Client: The target is a DUF1987 domain-containing protein from Bacteroidota: MDVLSIKGTSQYPEVLLNKKKGSLEFSGNSLPEDAKGFFEPIIDWINDYIQSPCEQTTISFRMIYYNTPSSKIIFQLLKKFEGIQKNEQSKVLVHWYYADDDIDMREAGGDYSENVKIPFKLIAYKE

The starting binder is: MEEIEEIVEEMYKRMALNEREAEIFKKLLEKYGGEDEEIIAKFIRLLRMIDYEDLSYEEIDKAFKKFKELYEKEGKVNDISIFKKFFQ

Modelled complex:
């Protein structure tokens, strides 16, 4: 599947994954009751993508709010992309967006950045 | 009068804490004081990146003390490898 698109709700993030562009976009809220079930097709798409990734891969997070299971899955996804960056299969870049008054989201991006060997751009935005 | 409870409720909403994390935040805030609110929040953000469900509150409290000491000395503790050693 070249494109995976999931419409966001108050409980589930908007997700747009594009194999041909090497682009993964996550935004909004992630408060799924069954995080493993919700993320399963996303993880399957990623596992397929990393078999033949684009020369460049851009992963964008514009999260407003997420729970602990979502936090762990984000880390899991980032570790997969760290692998293809380390093997030089793709140049991976993370864009981590945060509202300029959201200290928690800014620091979360910093924490992920410190724990994976993938370049991050932490990008403030005004509401 | 109920400043701790207001702080806990605000942080619960702010960080999407689950019930256990809110309880941990409250207990640490009660023990270490309101001035440590943001250090405790930082600790919990790292805690939620690991499998902490099997840890007792006593283990978490001991780790927080080590975390706080290092954080105050160096100003930054966000390497998970180092963080996990606080529980050993």
């Amino acid at each position: 599947m070249d494109v995976l698109s999931i419409k966001g709700t108050s409980q589930y993030p908007e997700v747009l994954l594009n194999k041909k562009k090497g682009s993964l976009e996550f935004s909004g809220n992630s408060l799924p009751e069954d995080a493993k079930g919700f993320f399963e097709p996303i993880i399957d798409w990623i596992n397929d993508y990393i078999q033949s990734p684009c020369e460049q891969t851009t992963i964008s997070f514009r999260m407003i709010y997420y729970n602990t299971p979502s936090s762990k899955i984000i880390f899991q996804l980032l570790k997969k992309f760290e692998g293809i960056q380390k093997n030089e299969q793709s140049k991976v870049l993370v864009h981590w967006y945060y509202a300029d008054d959201d200290i928690d989201m800014r620091e979360a991006g910093g924490d992920y950045s410190e724990n994976v060997k993938i370049p991050f751009k932490l990008i403030a935005y005004k509401e | 009068m109920e400043e701790i409870e207001e702080i806990v409720e605000e942080m619960y909403k702010r960080m999407a804490l689950n019930e256990r994390e809110a309880e941990i935040f409250k207990k640490l805030l009660e023990k270490y004081g309101g001035e440590d609110e943001e250090i405790i929040a930082k600790f919990i953000r790292l805690l939620r990146m690991i499998d902490y469900e099997d840890l007792s509150y006593e283990e978490i409290d001991k780790a927080f003390k080590k975390f706080k000491e290092l954080y105050e000395k160096e100003g930054k503790v966000n390497d998970i490898s180092i963080f996990k050693k606080f529980f050993q």

Consultant: All structures and binding effects here are predicted from computer models rather than measured.

Client: Does R14T in the binder sacrifice binding strength?

Consultant: Yes, predicted strength falls sharply. Arg14, in the binder's first helix, rests against the target's Asp104 and forms a salt bridge with it. Threonine is short and uncharged, and no reliable complex emerges.

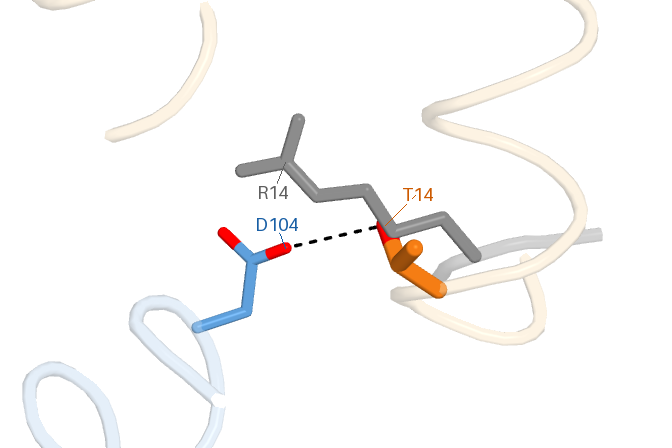
R14T beside the target's Asp104, with the old side chain gray, the new one orange and target residues blue. Each close-up shows one of several predicted models, with close polar atoms joined by dashes; the text follows the consensus of the predictions, so the two can differ.

Client: Predict the consequence of R14E for target engagement.

Consultant: Probably much weaker engagement, with no dependable binding position. Glutamate puts a negative charge where arginine pairs with the target's Asp104, so repulsion may replace attraction.

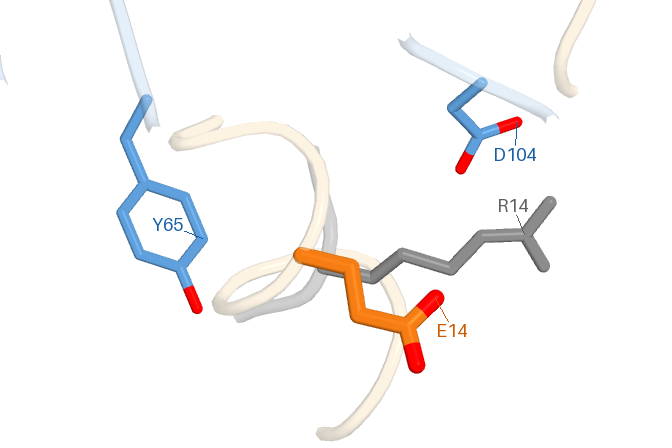
R14E with the target's Tyr65 and Asp104.

Client: Is I50L bad news for binding?

Consultant: No, the prediction is good news, and this becomes the parent, the design that subsequent replacements build on. Ile50, in a binder loop, makes a backbone hydrogen bond to the target's Lys72, whereas leucine only grazes that residue. The contacts don't explain the gain.

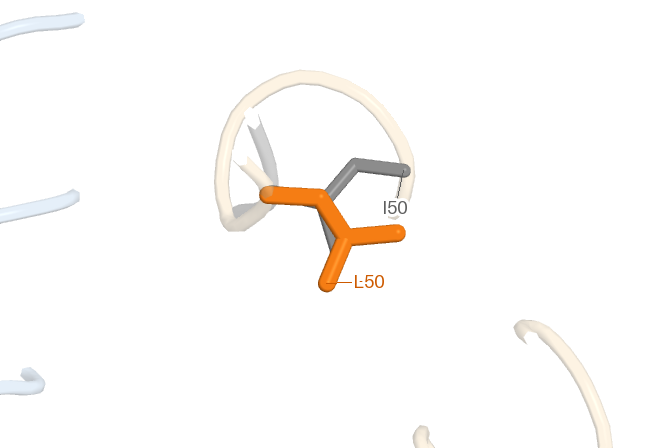
I50L, with no target residue near enough to show.

Client: What's the binding outcome of A16L?

Consultant: A large predicted reduction. The binder's Ala16 sits in a loop against the target's Tyr65 and Asn67, with a backbone hydrogen bond to Tyr65. Leucine yields no trustworthy complex, perhaps because this close fit leaves little room.

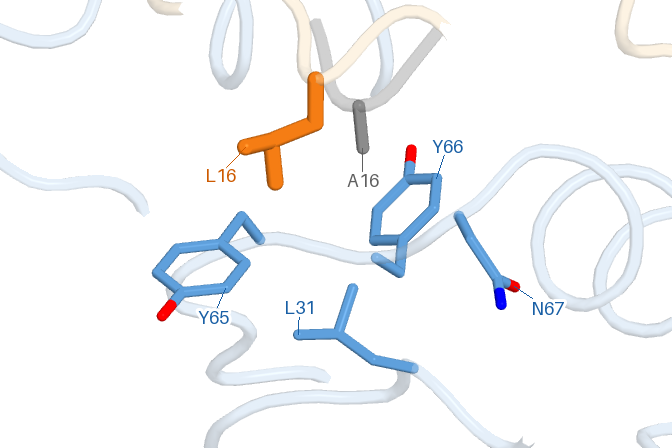
A16L with the target's Leu31, Tyr65, Tyr66 and Asn67.

Client: Does R14F leave the target bound more firmly than the parent does?

Consultant: No, far less firmly in the model, and the binder's placement becomes uncertain. Phenylalanine offers bulk but cannot form arginine's salt bridge to the target's Asp104, so size alone seems insufficient.

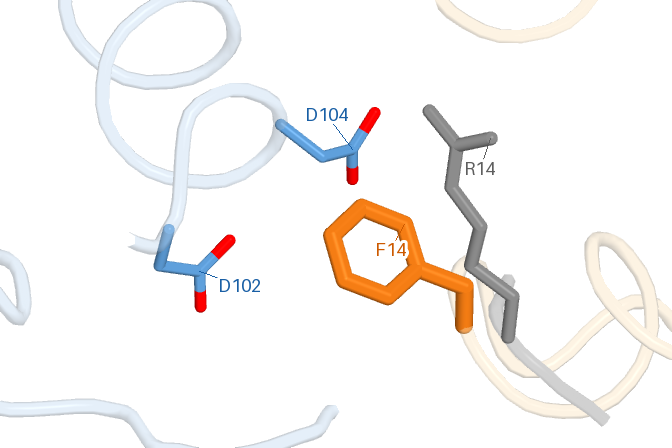
R14F with the target's Asp102 and Asp104.

Client: Suppose R14K were introduced. What would happen to binding?

Consultant: It would probably weaken greatly, with no convincing complex. Lysine keeps the positive charge, so the target's Asp104 may need arginine's longer reach or its flat guanidinium group, which can donate several hydrogen bonds.

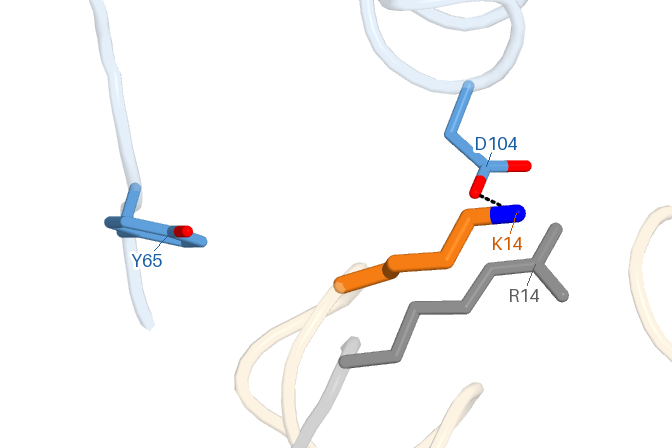
R14K with the target's Tyr65 and Asp104.

Client: Does K42T sacrifice binding strength?

Consultant: Yes, predicted strength drops. Lys42, in the binder's third helix, forms a salt bridge with the target's Glu107, while threonine makes no lasting contact. That loss likely matters, though other contacts shift too: the binder's Ala16 leaves the target's Asn67, and its Arg14 settles against Asp104.

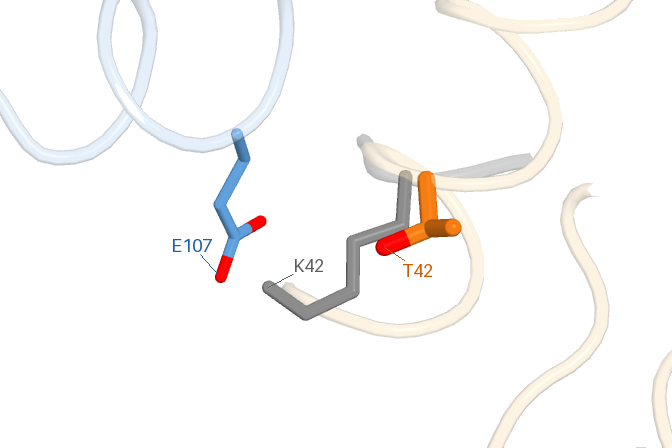
K42T with the target's Glu107.

Client: Predict how R14V affects engagement.

Consultant: Probably much weaker engagement, without a reliable placement. Small, nonpolar valine has no way to pair with the target's Asp104. Five different replacements here all point to a need for arginine itself.

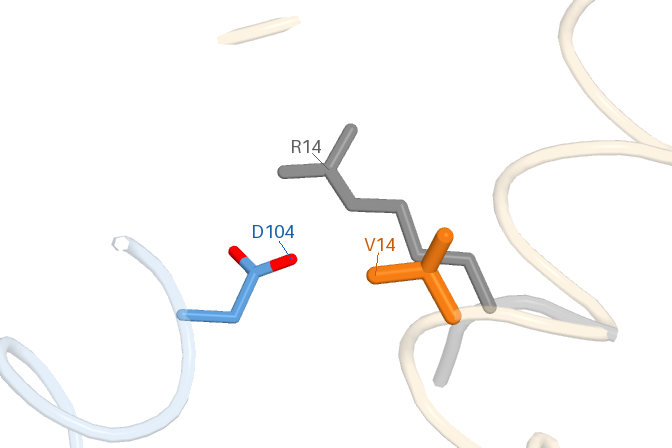
R14V with the target's Asp104.

Client: Is M49E bad news for binding?

Consultant: Yes, very bad news in the prediction, which finds no credible complex. Met49, in the binder's third helix, lies against the target's Phe75 and Tyr112. Burying a charged glutamate against those aromatic rings would likely be costly.

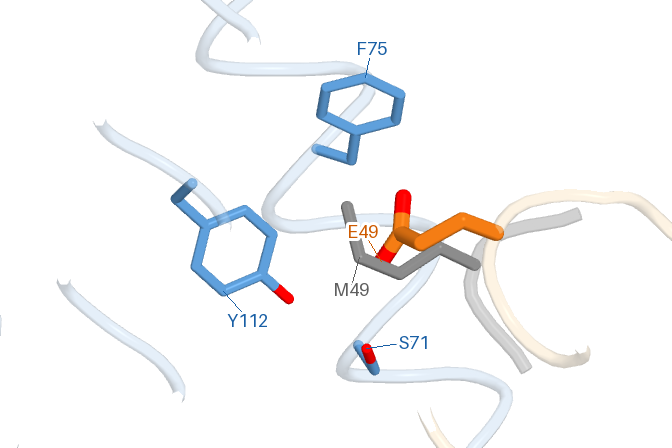
M49E, overlaid on the parent's pose, with the target's Ser71, Phe75 and Tyr112.

Client: What's the binding outcome of R45K?

Consultant: A steep predicted reduction. Arg45, also in the third helix, lies along the target's Glu107 and Ala108 and forms a salt bridge with Glu107. Lysine leaves the docking uncertain despite its matching charge, suggesting that arginine's shape matters too.

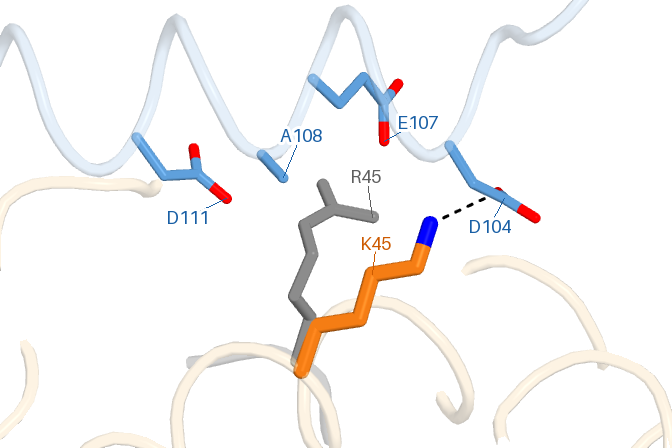
R45K with the target's Asp104, Glu107, Ala108 and Asp111.

Client: Does E21M hold the target more firmly than the parent does?

Consultant: No, much less firmly by prediction, with no dependable arrangement. Glu21, in the binder's second helix, touches the target's Thr68 and hydrogen-bonds to it. Methionine could supply surface contact but is a poor hydrogen-bond partner, so the polar link seems important.

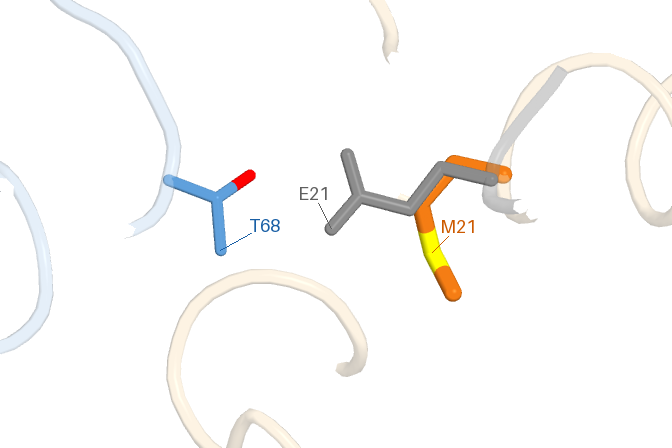
E21M, overlaid on the parent's pose, with the target's Thr68.

Client: Suppose L46R were introduced. What would happen?

Consultant: Probably little change in binding, so the parent stays. Leu46, in the third helix, touches the target's Asp111, while arginine leans on Asn115 instead. The binder's Met49 and Arg14 gain contact with the target's Asp111 and Asp104, respectively, but the binder's Asn78 loses its hydrogen bonds and its contact with the target's Glu114. These changes may cancel out.

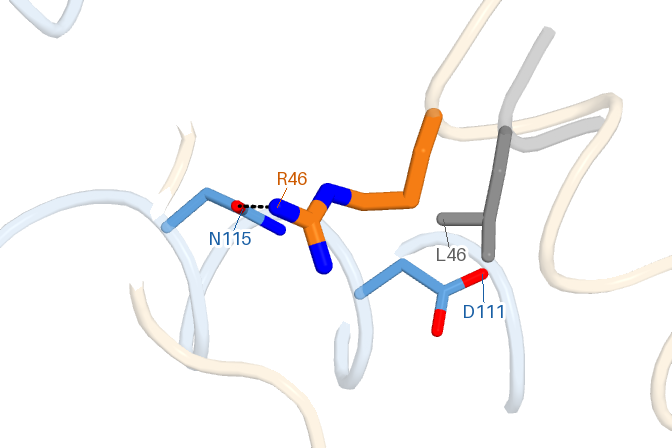
L46R with the target's Asp111 and Asn115.

Client: Does A16I sacrifice binding strength?

Consultant: Yes, predicted strength declines, though less than with leucine. Isoleucine still touches the target's Tyr65 and Asn67, but the backbone hydrogen bonds to Tyr65 from binder positions 13 and 16 both disappear. A larger side chain plausibly pushes the backbone away.

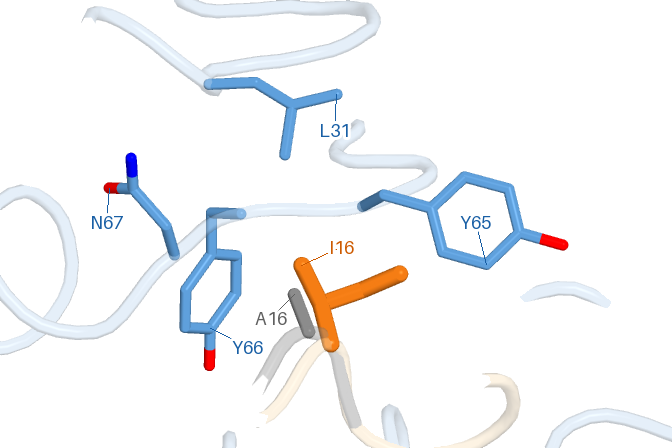
A16I with the target's Leu31, Tyr65, Tyr66 and Asn67.

Client: Predict the consequence of N78R for engagement.

Consultant: Probably much stronger engagement, making this the new parent. Asn78, in a binder loop, hydrogen-bonds to the target's Asp111 and touches it and Glu114. Arginine keeps both contacts and the backbone hydrogen bond to Asn115, forms a salt bridge with Asp111, lies across Gly110 and hydrogen-bonds to Glu107's backbone. A long, positive side chain appears well suited to this acidic helix. The binder's Ile80 also gains contact with the target's Phe75.

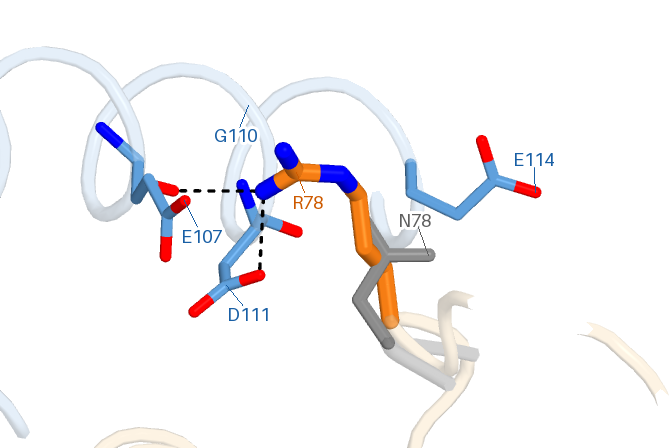
N78R with the target's Glu107, Gly110, Asp111 and Glu114.

Client: Is S81K bad news for binding?

Consultant: Yes, binding is predicted to weaken. Neither serine nor lysine at this position in the binder's fifth helix consistently touches the target. The effect may be indirect, since the binder's Arg78 and Ile80 lose their close fit against the target's Asp111 and Phe75, respectively.

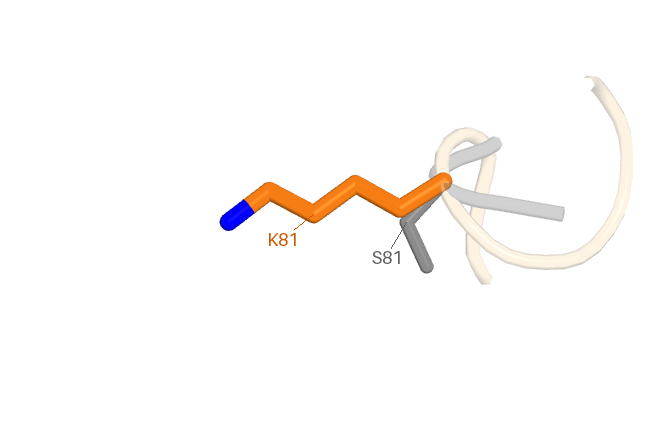
S81K, with no target residue near enough to show.

Client: What's the binding outcome of M49L?

Consultant: A predicted improvement, and it becomes the parent. Leucine keeps methionine's contacts with the target's Phe75 and Tyr112 and adds Ser71. Its branched, nonpolar shape may fit this aromatic patch more snugly. The binder's Arg48 also reaches Ser71, and its Leu50 gains a backbone hydrogen bond to the target's Lys72, although its Arg45 loses the salt bridge to Glu107.

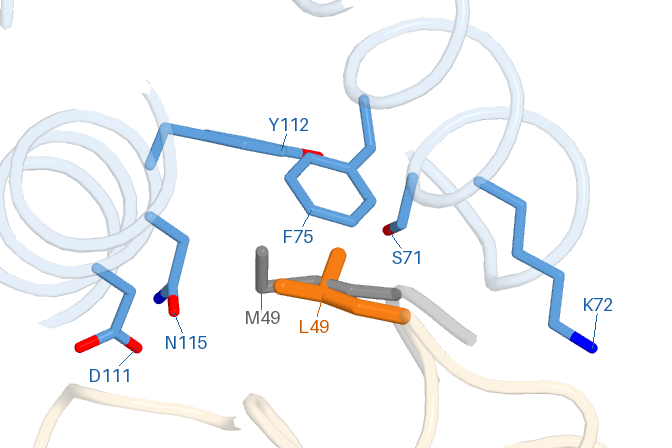
M49L with the target's Ser71, Lys72, Phe75, Asp111, Tyr112 and Asn115.

Client: Does I80L bind the target more firmly than the parent does?

Consultant: No, about as firmly in the model, so the parent stays. Both residues, in the fifth helix, touch the target's Phe75 and Asn115 and make a backbone hydrogen bond to Asn115. The binder's Leu49 loses contact with Phe75, and its Glu53 loses a salt bridge to the target's Lys72, at no apparent net cost.

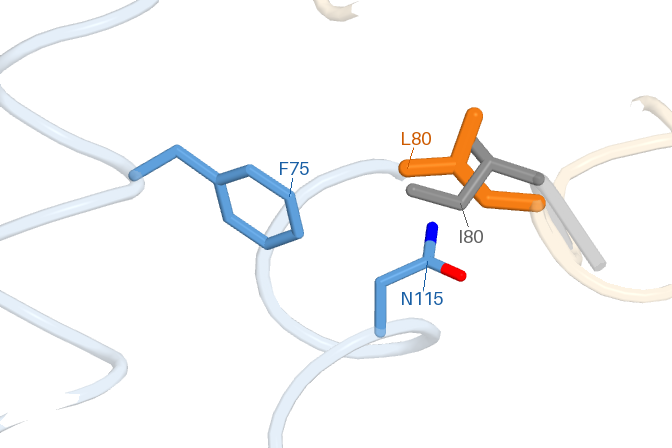
I80L with the target's Phe75 and Asn115.

Client: Suppose E38R were introduced. What would happen to binding?

Consultant: It would probably weaken. Glu38, in the third helix, has no stable target contact, whereas arginine forms a salt bridge with the target's Glu107. The binder's Arg45 joins it there, but its Arg78 loses both a salt bridge and a hydrogen bond to Glu107, and its Lys42 switches to the target's Asp111 and Glu114. Competition for Glu107 may cost more than the new pairings provide.

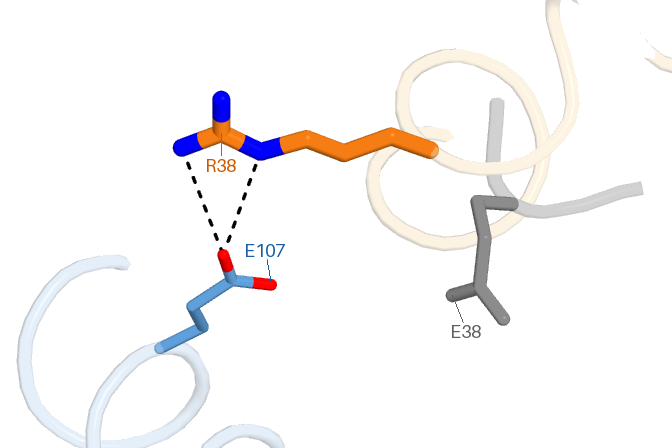
E38R with the target's Glu107.

Client: Which design is best overall?

Consultant: The one carrying M49L/I50L/N78R, with a confidently modelled interface and far better predicted binding than the start: MEEIEEIVEEMYKRMALNEREAEIFKKLLEKYGGEDEEIIAKFIRLLRLLDYEDLSYEEIDKAFKKFKELYEKEGKVRDISIFKKFFQ

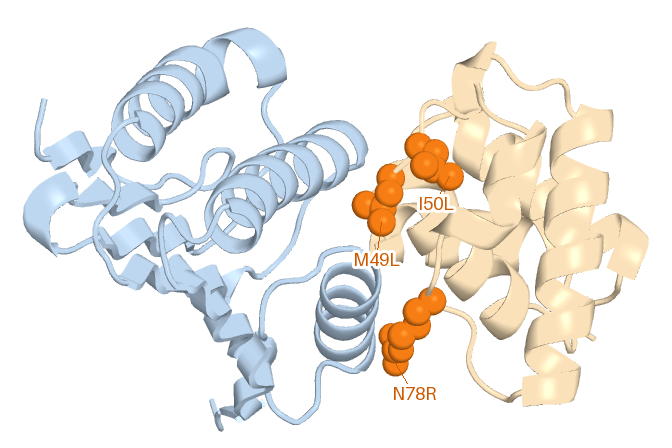
The final complex, with the target pale blue, the binder pale orange and the side chains changed from the start as orange spheres.

Client: What does this target want from a binder?

Consultant: The predictions favor well-placed positive side chains along the target's acidic helix, from Asp104 to Glu114: binder Arg14, Lys42, Arg45 and Arg78. Lysine does not stand in for arginine at 14 or 45.

They also favor nonpolar residues near the target's Phe75 and Tyr112, with leucine at binder position 49 and isoleucine or leucine at 80. Leucine is preferred at 50, for unclear reasons. Small Ala16 lets the binder's backbone meet the target's Tyr65, and Glu21 supplies a hydrogen bond to the target's Thr68. Binder position 46 accepts leucine or arginine.

The models argue against bulk at 16, a negative charge at 49, lysine at 81 and an extra arginine at 38, where a new salt bridge comes at the expense of existing ones.